The target, a bacterial thioesterase domain-containing protein: MASRRTIITALGIEITEATHDRVSGTMPVNENTIQYAGFLHGGASVVLAETLASIGTFLHIDPNTQSCFGTEINASHLRSRTSGTVTGVALPIYKGRTTQVWEIQISGDDGKLVCISRCTCAIVNRPAAGTTSGAKGEPASTQEPE

The starting design, an antibody Fv: VH: QVQLQESGPGLVKPSETLSLTCTVSGFSMIKHGLHWVRQAPGKGLEWLGVIYYFVPTTYNTPFTSRLTISVDTSKNQFSLKLSSVTAADTAVYYCARLGDSGFDHWGQGTLVTVSS VL: EIVLTQSPDFQSVTPKEKVTITCRASQSVFDNLHWYQQKPDQSPKLLIKHASESVSGIPSRFSGSGSGTDFTLTINSLEAEDAATYYCQQSQRSPLTFGQGTKLEIK

A model of the two together, with the target as the first chain:
Amino acid sequence: MASRRTIITALGIEITEATHDRVSGTMPVNENTIQYAGFLHGGASVVLAETLASIGTFLHIDPNTQSCFGTEINASHLRSRTSGTVTGVALPIYKGRTTQVWEIQISGDDGKLVCISRCTCAIVNRPAAGTTSGAKGEPASTQEPE
Amino acid sequence: QVQLQESGPGLVKPSETLSLTCTVSGFSMIKHGLHWVRQAPGKGLEWLGVIYYFVPTTYNTPFTSRLTISVDTSKNQFSLKLSSVTAADTAVYYCARLGDSGFDHWGQGTLVTVSS
Amino acid sequence: EIVLTQSPDFQSVTPKEKVTITCRASQSVFDNLHWYQQKPDQSPKLLIKHASESVSGIPSRFSGSGSGTDFTLTINSLEAEDAATYYCQQSQRSPLTFGQGTKLEIK
């Protein structure tokens, strides 16, 4: 699992802290993360943000019986970068039974905000082996206790 | 209760491979960063690297060519292999976990001496 | 690599004194700085996390402050058991690094 080549390794993302209440990591601004004009690609910032939020949510599940995945991400790109390193810090906004929302702030080496993002992650129970659904209905909307 | 315990040979010959194992209990290995830190006699702490279940290992820069950290969840163990050792690798080696923040639990440490 | 420089390297202290130890980072680590205590022949023990956050089980006489590049660990009313070496450590950027340590001894 940990040795698999992924978009995380392709973009040079490194995790520096991963806890229940904070996940942080870095990403270089280089040929693998820039867009055509030589600026840090906004999508690369979104990959960093999604990665940090997904790790934060994963730390709250039982991986033997549950899975998690992002369901929505948004981002505002506030400053451009052409070199150096960006640092992302993800903090939880909401930790529910089936949903978590994390806010990610990405800053340049000068400490100035490059991107702010919010990522919603779903937590689902895995079905028992051999169980299949013939059709998908929309789940009923209910308020989950925390 | 959370426990970490280093084990391995206390004496390693120069040019050989130093091999240590950390046995853990009281927590889920896949939910924490698992770190190795060393301390040469009379010196400060030096971070060696970390393994997370869900991301590739990260090593301190001088060790990238010689250091391997691996995990075996079925045995509740993670390990360190440091190849081509010299006297400069003589140190107390600690395993540690990343808790809610910082390294909240450490093994008691094991001295490894590199000598002919 | 972020270098952490502690001051002083060594201090001889009297019980009940207020003691301060500083840590200066070569570049900003924001609040991603942690403090440890290490007594002779023992493993390090986490004292302060994220510059100033308390750690369960640590006496209230230990406190931390600072952000960016300049950080301080304060021991209000030193006790004899506080004789130890103290380290700062940053988690802002890989490789994770420690300060060189500050040794406190009782007069």

The site centred on a target strand running from E14 to T19. The heavy chain approached this strand and a largely hydrophobic helical patch containing I55, F58 and L59, while the light chain met the strand and a more polar surface containing R22, T87 and D109. Residues are numbered sequentially along each chain, and those labelled heavy-chain or light-chain belong to the antibody. All structures and binding effects described here were predicted by computation, not measured.

The first mutant carried heavy-chain S101G in CDR-H3, where the serine had hydrogen-bonded to target E17. The substitution was predicted to be neutral for binding and was not kept. Glycine only grazed target E17 and T19, and heavy-chain D100 traded a hydrogen bond with target T19 for one with the backbone of H20. The serine's bond apparently contributed little on balance.

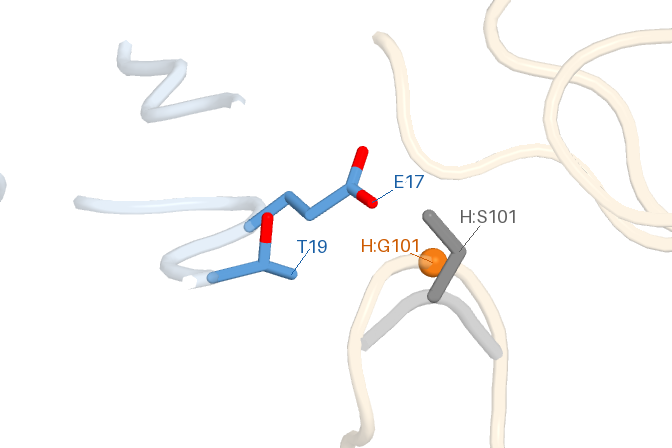
Heavy-chain S101G beside target E17 and T19, with the old side chain in gray, the new residue in orange and the target in blue. Only one of the repeated predictions is pictured each time, with dashes for its possible hydrogen bonds; the text counts only contacts that most of the models share.

Heavy-chain F54, in CDR-H2, lay against target I55, F58 and L59. Its substitution F54L tended to worsen predicted binding, though with some doubt. The mutant could not be placed reliably, but leucine may have covered the helical patch less fully than the aromatic ring.

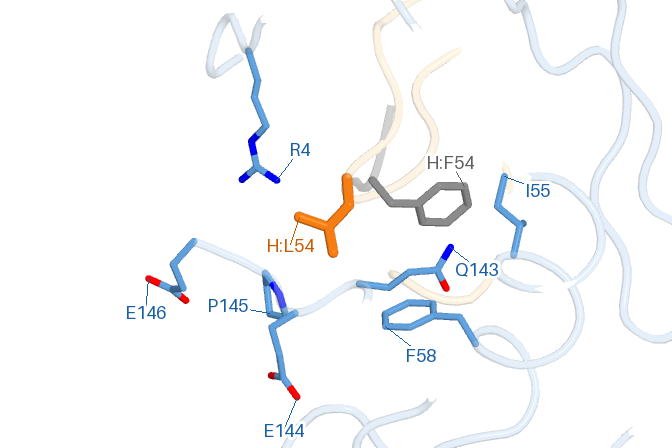
Heavy-chain F54L, with target residues including I55 and F58.

Heavy-chain L98I altered a CDR-H3 leucine that rested on target E17, A18 and T19. The prediction flagged it as probably looser than the best design so far. Its contacts remained uncertain; a branch closer to the backbone may have fitted the strand less comfortably.

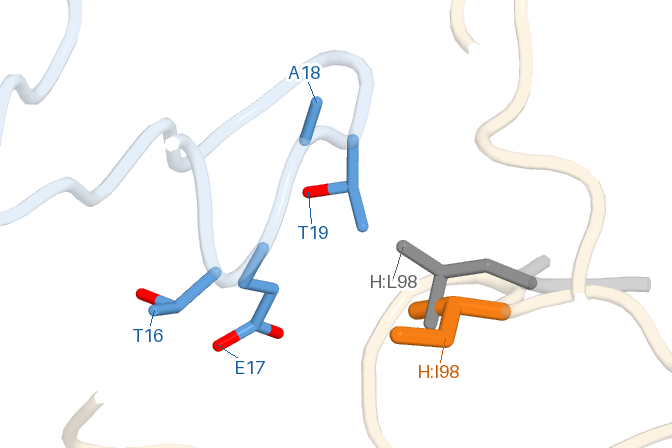
Heavy-chain L98I along target T16 to T19.

Heavy-chain Y52D put aspartate in place of a CDR-H2 tyrosine that packed against target I15 and A18. For this mutant, the modelled interface bound worse. No dependable arrangement emerged, but a short, charged side chain would be a poor partner for two nonpolar residues.

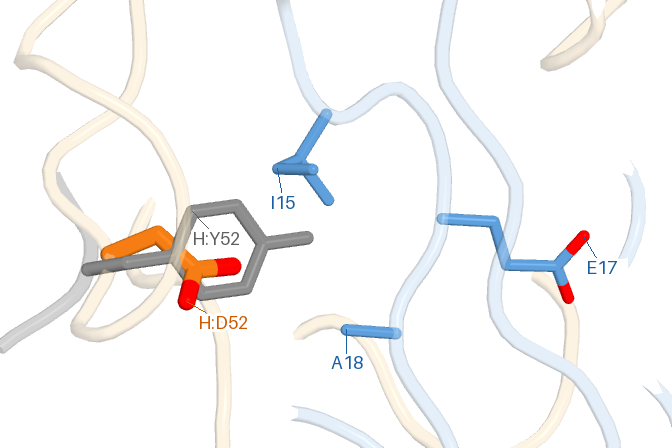
Heavy-chain Y52D laid onto the earlier design's pose, with target I15, E17 and A18.

Light-chain D31Y replaced the CDR-L1 aspartate that formed a salt bridge with target R22. The substitution was predicted to be detrimental to binding. Where the tyrosine would sit was unclear, and loss of the charge pairing was the simplest explanation.

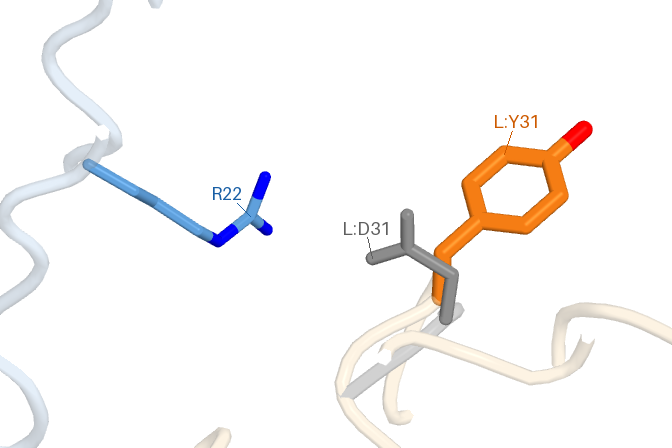
Light-chain D31Y beside target R22.

Heavy-chain Y52N returned to the ring lying on target I15 and A18, this time with an uncharged amide. It weakened computed binding and yielded no trustworthy structure. Since asparagine and aspartate both fared badly, the missing ring seemed a better explanation than charge alone.

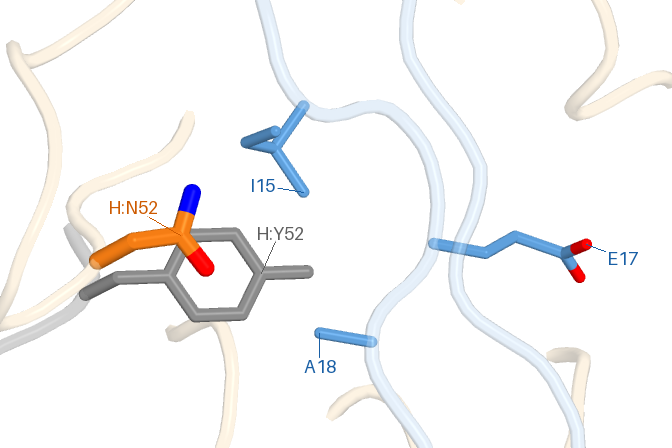
Heavy-chain Y52N near target I15, E17 and A18.

Heavy-chain K31R changed a CDR-H1 lysine that leaned on target L59 and hydrogen-bonded to the backbone of L59 and I61. Predicted binding was about the same as for the best design so far, and lysine stayed. Arginine kept the packing and the bond to I61, though not the bond to L59, suggesting that either long, basic side chain could serve.

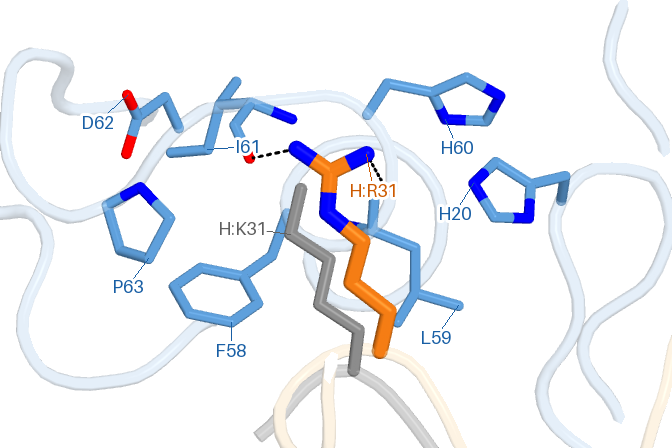
Heavy-chain K31R with target H20 and the stretch from F58 to P63.

Light-chain R93G removed a CDR-L3 side chain that touched target T85 and formed a salt bridge with D109. The modelled interface bound no differently, and the substitution was set aside. Glycine merely brushed target T16 and T26, but heavy-chain T58 and light-chain S94 gained packing against target E14, as did light-chain L96 against target T16. These gains may have offset the lost salt bridge.

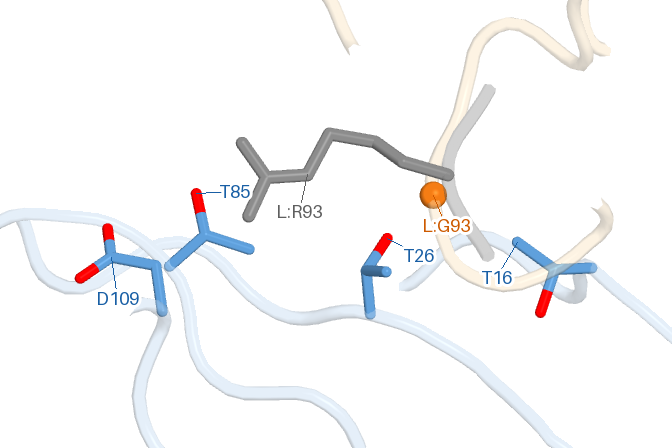
Light-chain R93G with target T16, T26, T85 and D109.

Light-chain R93P exchanged the same arginine, with its contacts to target T85 and D109, for proline. This was predicted to harm binding, and the complex could not be modelled with confidence. Because glycine had been tolerated, proline's constraint on the loop backbone was a likelier cause than the lost charge alone.

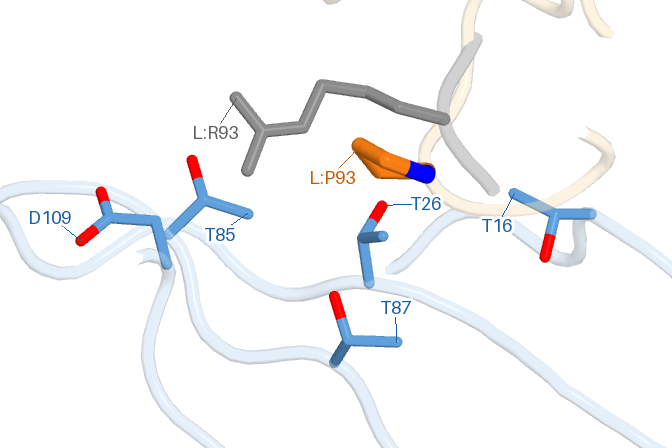
Light-chain R93P with target T16, T26, T85, T87 and D109.

Light-chain H50, in CDR-L2, hydrogen-bonded to target E17 and lay against R22. The substitution H50W worsened predicted binding and left the new contacts unresolved. The larger indole may have been unable to fit beside these charged residues while preserving the hydrogen bond.

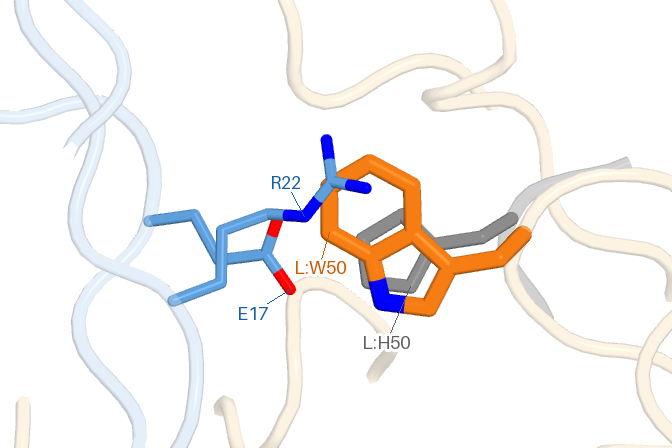
Light-chain H50W laid onto the earlier design's pose, with target E17 and R22.

Heavy-chain G99L added a side chain to a CDR-H3 position that had scarcely reached target T19. The mutant was computed to bind more loosely than the best design so far, with no well-defined placement. The loop may have lacked room for leucine, or needed a backbone shape that glycine adopts more easily.

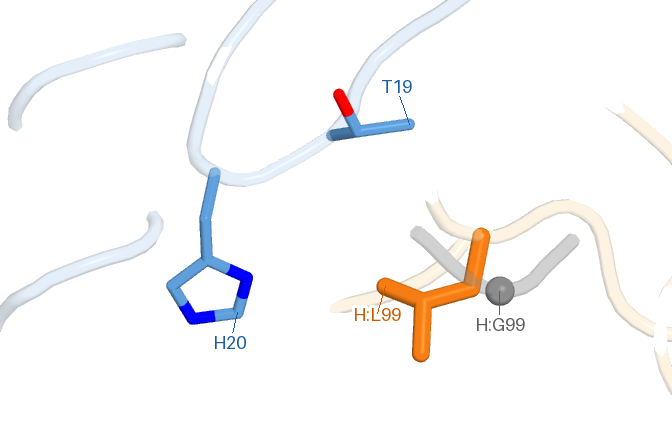
Heavy-chain G99L near target T19 and H20.

Heavy-chain Y52K introduced lysine where tyrosine covered target I15 and A18. The interface was predicted to bind worse, and its geometry was uncertain. Acidic, neutral and basic replacements had now all lost ground, which pointed to the ring's broad packing surface as the important feature.

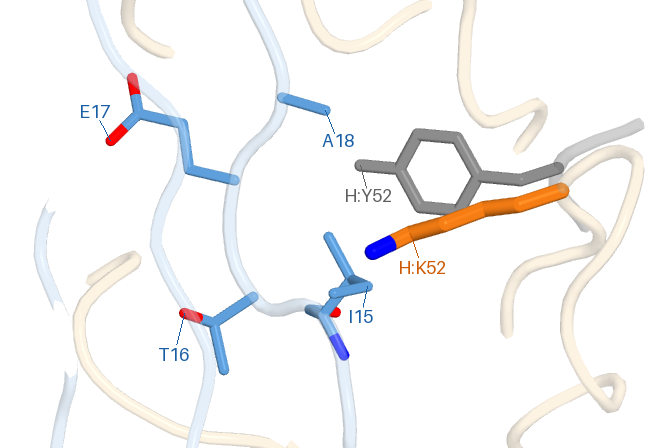
Heavy-chain Y52K laid onto the earlier design's pose, along target I15 to A18.

Heavy-chain L98Q placed an amide where leucine had rested on target E17, A18 and T19. The substitution was predicted to benefit binding, and this mutant became the best design so far. Glutamine hydrogen-bonded to the backbone of target A18. It plausibly satisfied a polar group on the strand, which neither a leucine nor an isoleucine side chain could do.

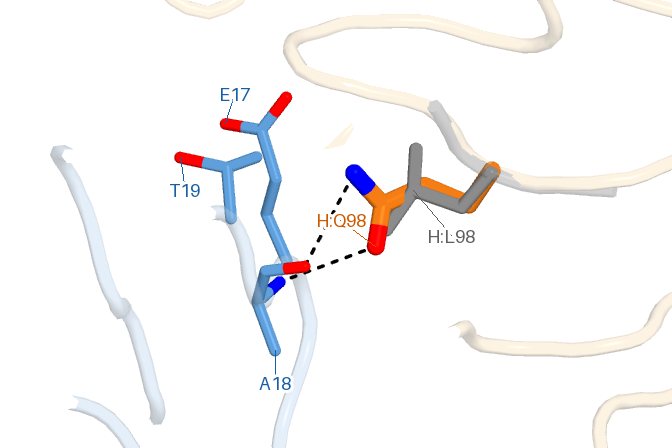
Heavy-chain L98Q beside target E17, A18 and T19.

On that background, light-chain R93T replaced the arginine that met target T85 and D109. It reduced predicted binding and was dropped. Threonine made only glancing contact with target T16, T26, T85 and T87. Light-chain L96 gained packing against target T16, but light-chain Q92 lost its hydrogen bond to target T87. A branched residue may have denied the loop the compensating adjustments that glycine allowed.

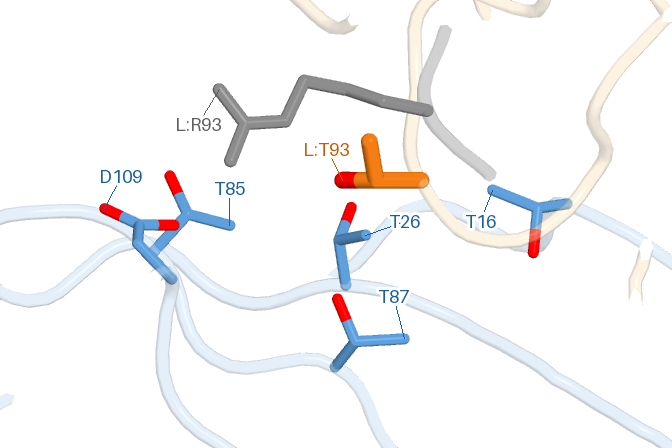
Light-chain R93T with target T16, T26, T85, T87 and D109.

Heavy-chain Y53R changed a CDR-H2 tyrosine that sat against target F58. The prediction flagged it as far looser than the best design so far. No reliable structure was available to explain so large a loss, although replacing an aromatic contact with a charge beside the hydrophobic patch was a plausible cause.

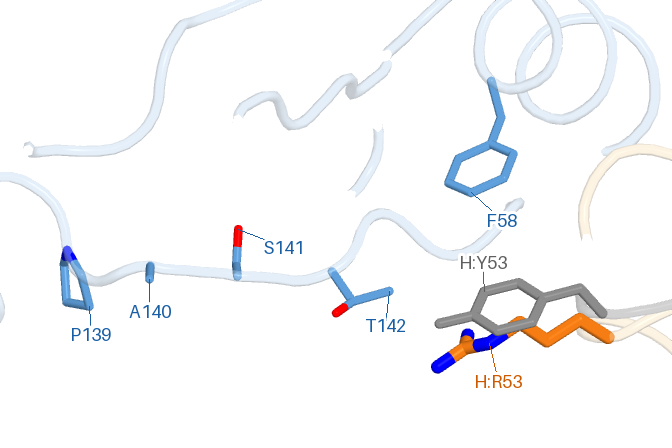
Heavy-chain Y53R with target F58 and P139 to T142.

Heavy-chain S101G was then tried alongside heavy-chain Q98, in a design where the serine only skimmed target E17 and T19. The modelled interface bound far better, and the substitution was carried forward. Glycine itself made equally little contact. Elsewhere, heavy-chain I30, V55 and D100 gained packing against target F58, I8 and T19 respectively, while heavy-chain F54 lost its contact with target L59. Glycine may have let CDR-H3 and its neighbouring loops settle differently. The same substitution had been neutral with leucine at heavy-chain position 98, so its value appeared to depend on the glutamine.

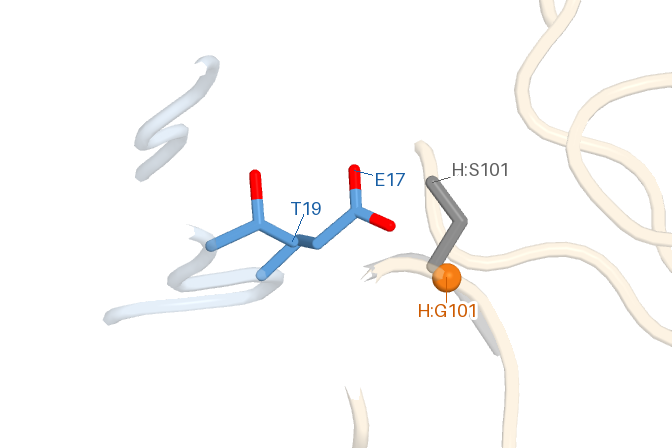
Heavy-chain S101G beside target E17 and T19.

Light-chain Q92L altered a CDR-L3 glutamine that by then lay only at the fringe of target T16 and T87. The substitution was predicted to strengthen binding and was kept. Leucine packed against target T87, and its backbone hydrogen-bonded to T16. Target E17 also gained hydrogen bonds from light-chain H34 and the backbone of heavy-chain G102, along with packing from light-chain S91. Leucine may have suited the threonine's methyl group and helped seat the loop against the strand.

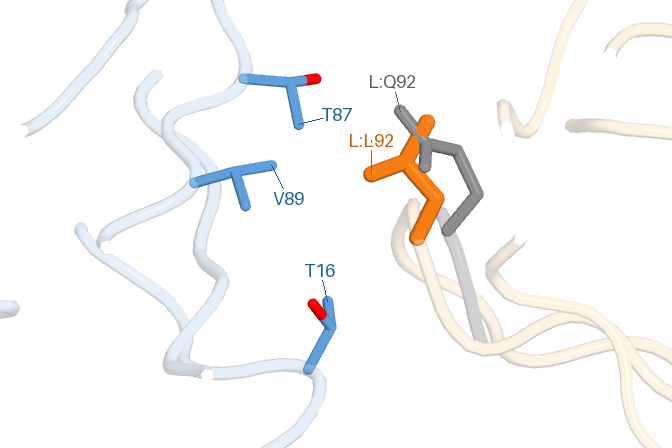
Light-chain Q92L with target T16, T87 and V89.

The best design overall combined heavy-chain L98Q and S101G with light-chain Q92L. It was predicted to bind far better than the starting design, and its interface was modelled with confidence.

Its sequence was: VH: QVQLQESGPGLVKPSETLSLTCTVSGFSMIKHGLHWVRQAPGKGLEWLGVIYYFVPTTYNTPFTSRLTISVDTSKNQFSLKLSSVTAADTAVYYCARQGDGGFDHWGQGTLVTVSS VL: EIVLTQSPDFQSVTPKEKVTITCRASQSVFDNLHWYQQKPDQSPKLLIKHASESVSGIPSRFSGSGSGTDFTLTINSLEAEDAATYYCQQSLRSPLTFGQGTKLEIK

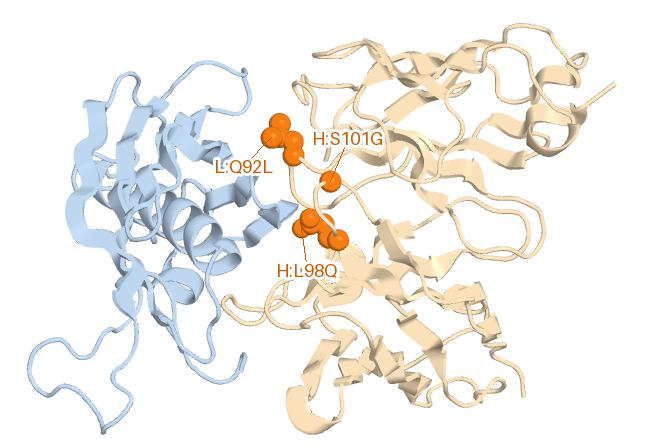
The final complex, with the target in pale blue, the antibody in pale orange and the side chains that differ from the start as orange spheres.

Taken together, the predictions favored polar partners along the target's central strand. Glutamine at heavy-chain 98 bonded to the backbone of target A18, and heavy-chain D100 to the adjoining H20. Light-chain H34, H50 and S91 and the backbone of heavy-chain G102 converged on target E17, while an acidic residue at light-chain 31 paired with target R22. The nonpolar surfaces favored aromatic rings at heavy-chain 52 and 53, and probably 54, with leucine at light-chain 92 against target T87. Either lysine or arginine served at heavy-chain 31. Glycine was preferred to leucine at heavy-chain 99 and, once glutamine occupied 98, to serine at 101.

The predictions argued against trading the CDR-H2 tyrosines for charged or small polar residues, placing large aromatics at light-chain 31 or 50, and putting proline or threonine at light-chain 93, where arginine or glycine sufficed.